Researcher: The surface this binder covers is a short helix and the neighbouring strands and loops of a RelE/ParE family toxin, from a type II toxin-antitoxin system in Bacillota.

The target is: MNVYTYKTAGGKDLIIEFIQSLDKPEKAEGMLILKILKDGSSVELAKLKAERFDGAIWEIKFKNHNRIFFVFENENDIYLLHACKKQKNKTELKDKRLVFQRCKEMLKKR

The starting 67-residue minibinder is: SKEEALKIAEEFKKSDKSDLKTLRSILERLLKAMGKSEEDIKYVMDRIKVPPQVDFLLTALVRQVNQ

Predicted structure:
């Protein structure tokens, strides 16, 4: 699948920057998830902790309370909307707003 | 074969995404049509337990078949 990440108007990749900010084991797992989404085997895909977040939006959880939010789009595309670390076992309202806003932006640009 | 995999992918599109038994049957048949080993099929089928897990995996695999 083609993996696209949310970028600012200035071209800053907010997904990659989040992953790069993580401690080494978490960073490695975050980068591995991106690789698996791109061209992972059936076994590798089955290992992902994916669940539906809301409507078309999916969530993958990884080491130390991190998660990546994304949508499947078209036949071949996946769009990564937001990445964050969960605090106190819930997604904060600010993160939910970003996820929904970016989902709308990416679907409109289609 | 790719032709069989594409037919099974169409069956997934029409399926009830809450019907675990049907989704598991579709997944197993898709993996076989894609030529996955019996070892890989067993690993995958043993790991997925609830409809959202199967839905995610089928959604991803169907896109790989269409590529």
């Amino acid at each position: 699948m083609n993996v696209y990440t949310y970028k600012t108007a200035g071209g800053k990749d907010l997904i990659i920057e989040f992953i790069q900010s993580l401690d080494k084991p978490e960073k490695a797992e975050g980068m591995l998830i991106l690789k698996i989404l791109k061209d992972g085997s059936s076994v590798e895909l089955a290992k992902l902790k994916a669940e539906r977040f809301d409507g078309a939006i999916w969530e993958i959880k990884f080491k130390n309370h991190n998660r990546i939010f994304f949508v499947f789009e078209n036949e071949n595309d996946i769009y990564l909307l937001h990445a964050c670390k969960k605090q106190k076992n819930k997604t904060e309202l600010k993160d939910k707003r970003l996820v929904f806003q970016r989902c709308k932006e990416m679907l409109k640009k289609r | 074969s790719k032709e069989e995999a594409l037919k099974i992918a169409e069956e997934f599109k029409k399926s009830d995404k809450s019907d675990l038994k049907t989704l598991r049957s579709i997944l197993e048949r898709l993996l076989k049509a894609m030529g996955k080993s019996e070892e890989d099929i067993k690993y995958v089928m043993d790991r997925i337990k609830v409809p959202p897990q199967v839905d995610f995996l089928l959604t991803a695999l169907v896109r790989q078949v269409n590529q």

How do they meet?

Modeller: Every structure and binding outcome here is computed, not measured. The binder's third helix lies against target Ser42, Val43, Ala46 and Lys47. Its fourth covers a hydrophobic patch including target Leu45, Trp58 and Phe72, flanked by Arg52 and Glu75.

Researcher: What does the binder mutation D55K do?

Modeller: Predicted affinity falls sharply. Asp55, in the fourth helix, forms a salt bridge with target Arg52 and rests against target Trp58. Lysine loses both contacts and puts a positive charge beside that arginine, so repulsion probably replaces attraction.

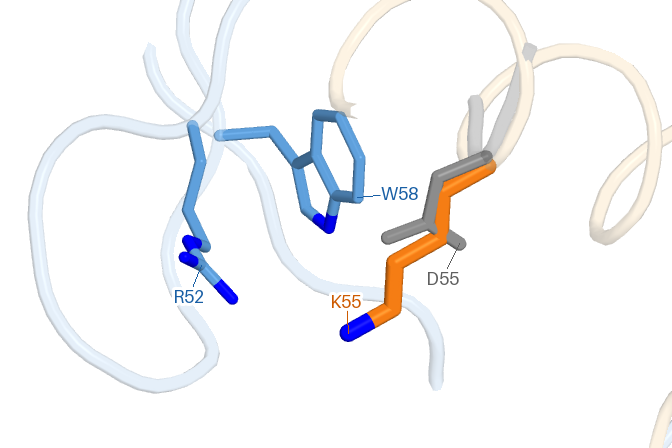
D55K, with the old side chain gray, the new one orange, and target Arg52 and Trp58 blue. Each close-up shows one of several predicted models, with close polar atoms joined by dashes; the description keeps to bonds found in a majority of the models.

Researcher: And D40M+N66H?

Modeller: This mutant is a much poorer predicted binder. Binder Asp40 touches target Val43, while binder Asn66 only grazes target Glu75 and Asn76. The mutant cannot be placed reliably, and neither mutation can be singled out.

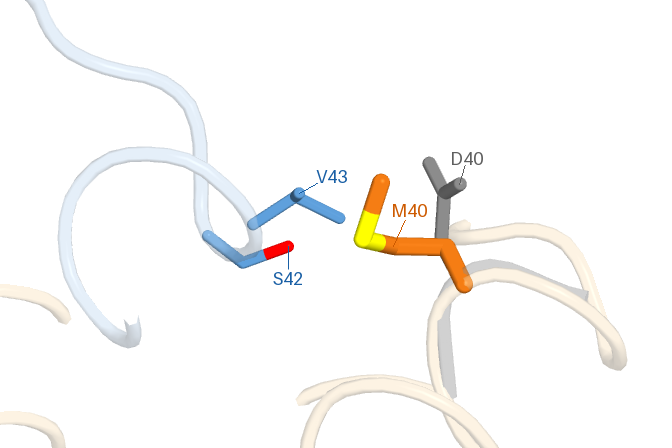
D40M overlaid on the earlier pose, near target Ser42 and Val43.

Researcher: What about D40M+Q64L?

Modeller: It comes out far behind in the prediction, with no dependable pose. Leucine cannot make the side-chain hydrogen bond that binder Gln64 offers the backbone of target Gly40, although D40M, shared with the previous mutant, could also be responsible.

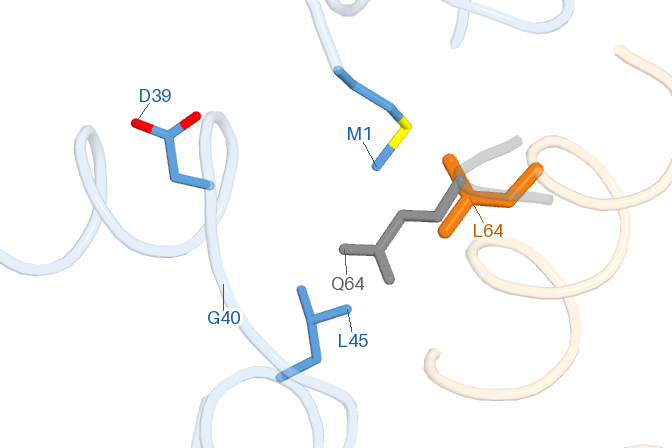
Q64L beside target Met1, Asp39, Gly40 and Leu45.

Researcher: How does R47Y+F56M fare?

Modeller: Predicted affinity decreases greatly, and the binding geometry becomes uncertain. Binder Phe56 nestles among target Leu48, Ala50, Trp58, Phe70 and Phe72, where flexible methionine may replace a flat ring poorly. The mutant also gives up binder Arg47, which hydrogen-bonds to the backbone of target Ala46.

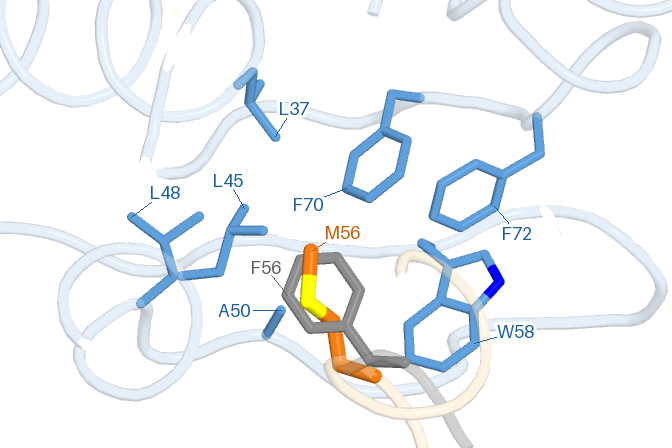
F56M among target Leu48, Ala50, Trp58, Phe70 and Phe72.

Researcher: And L61M+Q67L?

Modeller: It is a poorer predicted binder. Methionine keeps leucine's contact with target Ser42, the binder's terminal Leu67 settles against target Asn76, and binder Phe56 gains target Leu45. These contacts do not explain the decline.

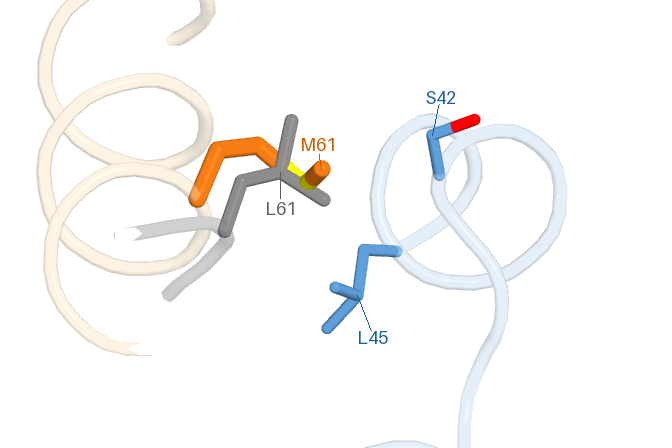
L61M near target Ser42 and Leu45.

Researcher: What happens with E3A?

Modeller: Predicted affinity is essentially unchanged. Neither glutamate nor alanine at this first-helix position touches the target steadily. The starting sequence remains the best design so far.

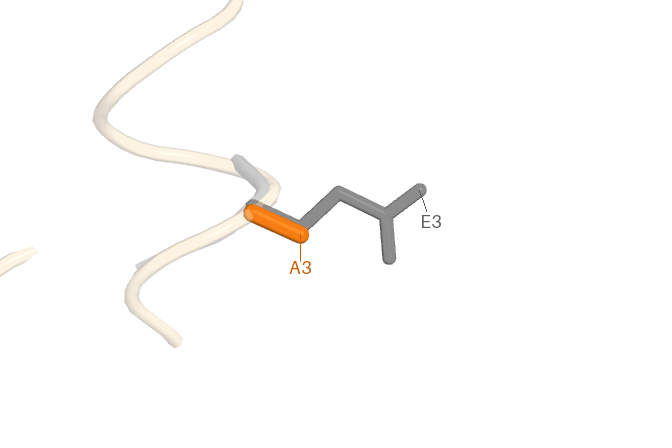
E3A, with no target residue close enough to draw.

Researcher: What about F56L+L61Y?

Modeller: Predicted affinity falls steeply, and no clear binding mode emerges. Leucine may underfill the pocket that binder Phe56 occupies, while tyrosine may crowd target Ser42. The two effects cannot be separated.

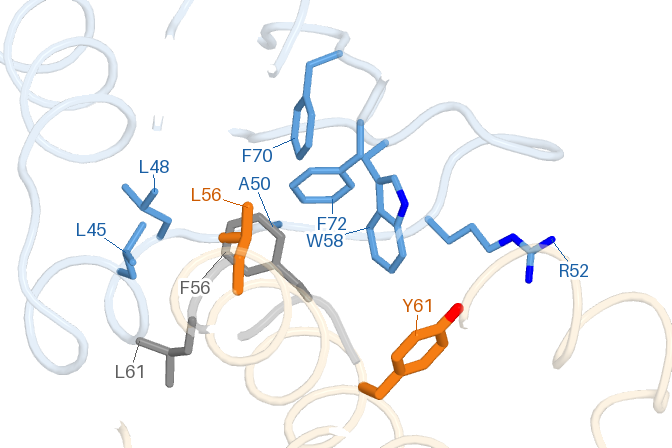
F56L+L61Y with target Leu45, Leu48, Trp58, Phe70 and Phe72.

Researcher: And L61M+N66Y?

Modeller: This one comes out behind in the prediction. Binder Met61 only brushes target Ser42, and the tyrosine hardly reaches target Glu75. Target Leu45 loses binder Ala60 but gains binder Phe56, and binder Gln67 adds a hydrogen bond to target Asn76. Looser packing against the target helix may outweigh those gains.

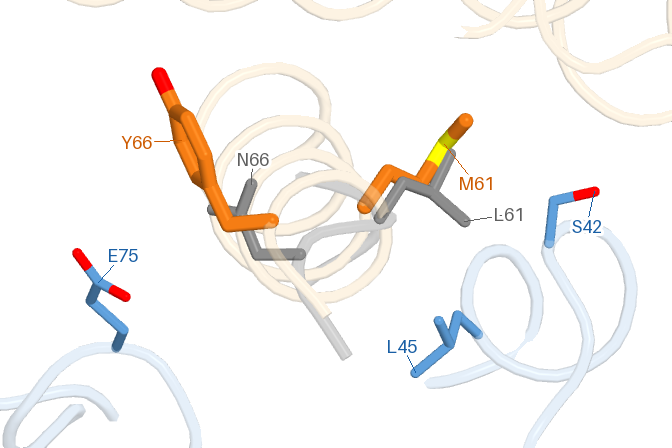
L61M+N66Y with target Ser42, Leu45 and Glu75.

Researcher: How does L31A+L57Y do?

Modeller: It is a far poorer predicted binder, without a trustworthy pose. Binder Leu57 fits against target Leu45 and Ala46, where tyrosine may be too bulky. Leu31, in the binder's second helix, scarcely meets target Ser42, but shortening it could weaken the binder's own fold.

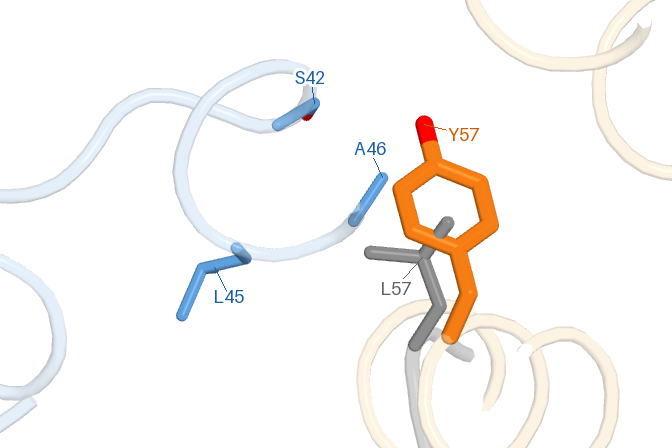
L57Y beside target Ser42, Leu45 and Ala46.

Researcher: What does L61I+N66D do?

Modeller: Predicted affinity decreases. Isoleucine retains little of leucine's contact with target Ser42, and binder Asp66 brings a negative charge near target Glu75. Lost packing and repulsion are both plausible causes.

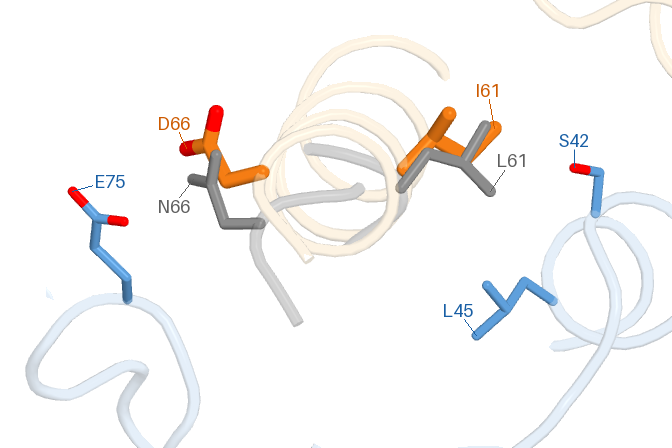
L61I+N66D with target Ser42, Leu45 and Glu75.

Researcher: And R47A+L57R?

Modeller: The mutant lands far behind in the prediction, its placement unresolved. Alanine cannot supply arginine's hydrogen bond to target Ala46, and binder Arg57 would press a charge against hydrophobic target Leu45. Either could be costly.

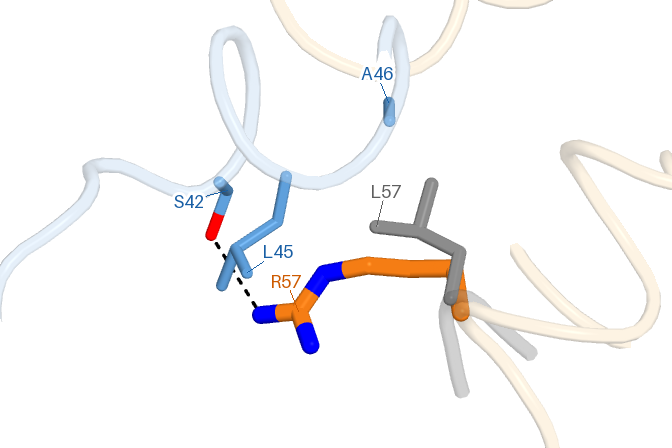
L57R beside target Ser42, Leu45 and Ala46.

Researcher: What about Y43M+R47F?

Modeller: There is a large fall in predicted affinity. In the binder's third helix, Tyr43 lies against target Val43 and Lys47, and binder Arg47 also touches that lysine. Losing the tyrosine ring or arginine's hydrogen bond may matter, but the new contacts are too uncertain to tell.

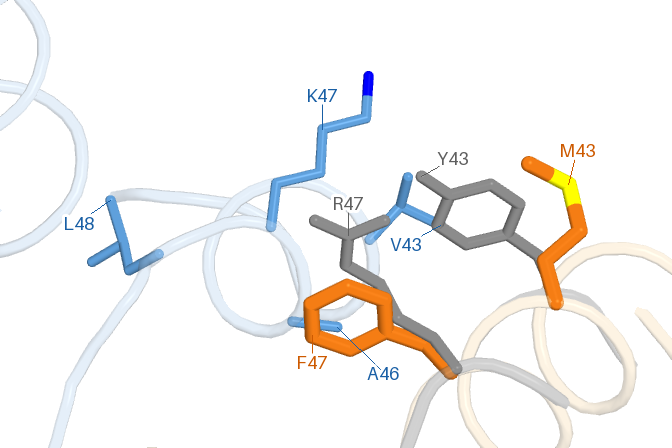
Y43M+R47F overlaid on the earlier pose, with target Val43, Ala46, Lys47 and Leu48.

Researcher: And Y43L+A60L?

Modeller: Predicted affinity decreases sharply, with no settled pose. Binder Ala60 sits against target Leu45, and leucine might overfill that space, though losing binder Tyr43 could equally account for the result.

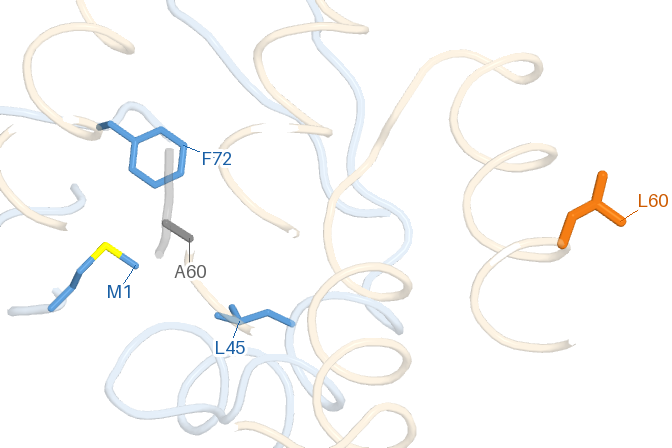
A60L overlaid on the earlier pose, near target Met1, Leu45 and Phe72.

Researcher: How does A60V+N66R fare?

Modeller: Predicted affinity rises, making this the best design so far. Valine keeps alanine's contact with target Leu45 and also reaches target Phe72. Binder Arg66 rests against target Glu75, where its positive charge is probably welcome. Either mutation or both may help.

Elsewhere, binder Thr59 gains target Trp58, and binder Gln67 gains target Asn76. Binder Arg47, Asp55 and Phe56 lose their packing with target Lys47, Trp58 and Phe72, respectively.

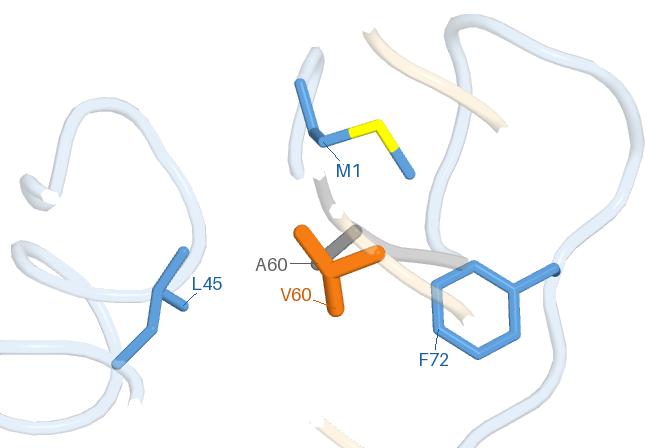
A60V near target Met1, Leu45 and Phe72.

Researcher: On that design, what does T22R+R47K do?

Modeller: It comes out ahead in the prediction, and both mutations carry forward. Binder Arg47 has no stable target contact in the parent design, whereas its replacement lysine lies against target Ala46 and Lys47. That packing may explain the gain. Second-helix position 22 makes no steady contact before or after, but an indirect contribution remains possible.

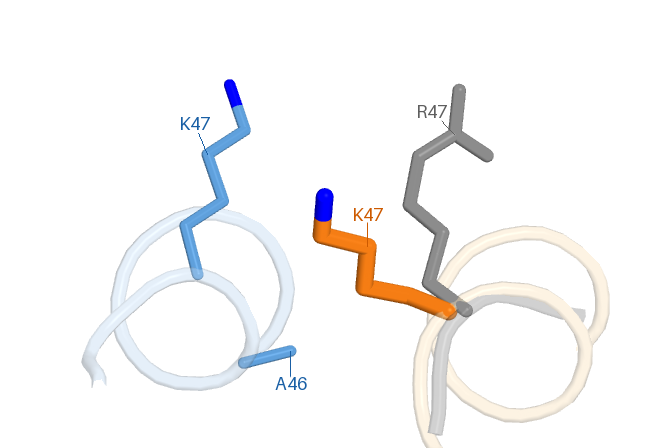
R47K beside target Ala46 and Lys47.

Researcher: And K47P+F56H?

Modeller: This is a much poorer predicted binder than the best design so far, and it finds no reliable placement. Proline removes the lysine side chain and may distort the third helix, while the more polar histidine probably suits the hydrophobic pocket less than phenylalanine.

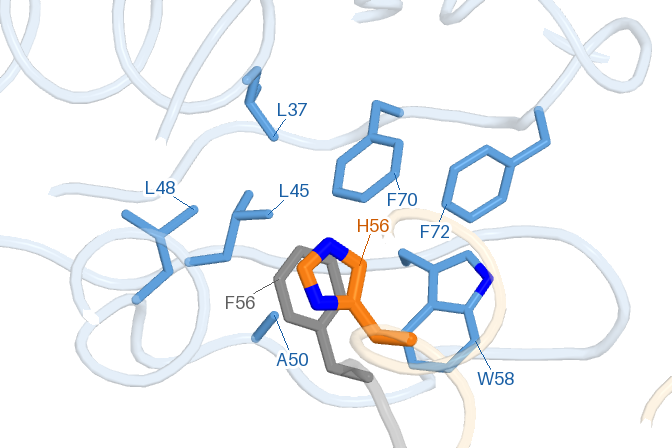
F56H among target Leu48, Ala50, Trp58, Phe70 and Phe72.

Researcher: What about V54A?

Modeller: Predicted affinity increases, and the mutation is kept. Neither valine nor alanine at this fourth-helix position contacts the target consistently, so the contacts leave the gain unexplained.

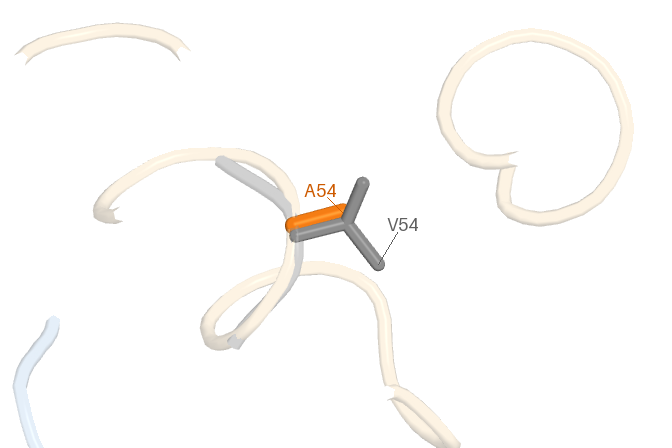
V54A, with no target residue close enough to draw.

Researcher: Which design is best overall?

Modeller: The one carrying T22R+R47K+V54A+A60V+N66R, a far better predicted binder than the start.

Its sequence is: SKEEALKIAEEFKKSDKSDLKRLRSILERLLKAMGKSEEDIKYVMDKIKVPPQADFLLTVLVRQVRQ

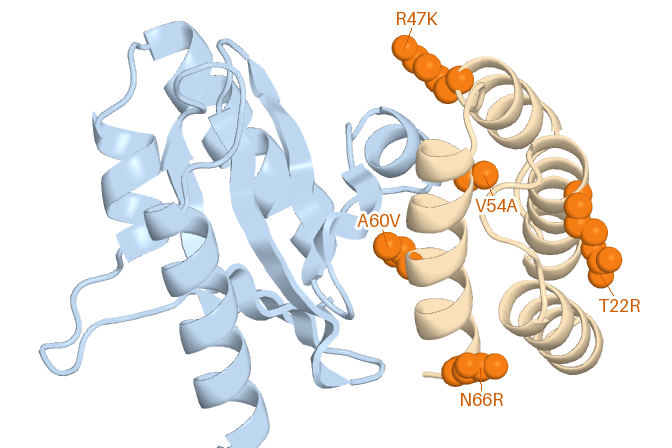
The final complex, with the target pale blue, the binder pale orange, and side chains that differ from the start as orange spheres.

Researcher: What does this target want from a binder?

Modeller: The predictions favor a hydrophobic centre on the binder's fourth helix. Phe56 fills the pocket of target Leu48, Ala50, Trp58 and Phe70. Binder Leu57 covers target Leu45 and Ala46, binder Thr59 meets target Trp58 and Phe72, and a compact valine at binder position 60 spans target Leu45 and Phe72.

Around that centre they favor complementary polar groups. Binder Asp55 forms a salt bridge with target Arg52. Binder Arg63 forms another with target Glu75 and hydrogen-bonds to the backbone of target Asn74, with binder Arg66 alongside. Binder Gln67 hydrogen-bonds to target Glu75 and Asn76. On the third helix, binder Asp40, Tyr43 and Val44 gather around target Val43.

The clearest thing to avoid is a positive charge at binder position 55. The predictions also disfavor replacing binder Tyr43, Phe56 or Leu61, putting bulky or charged side chains at 57, and placing an acid at 66, though those lessons come from paired mutations and are less certain.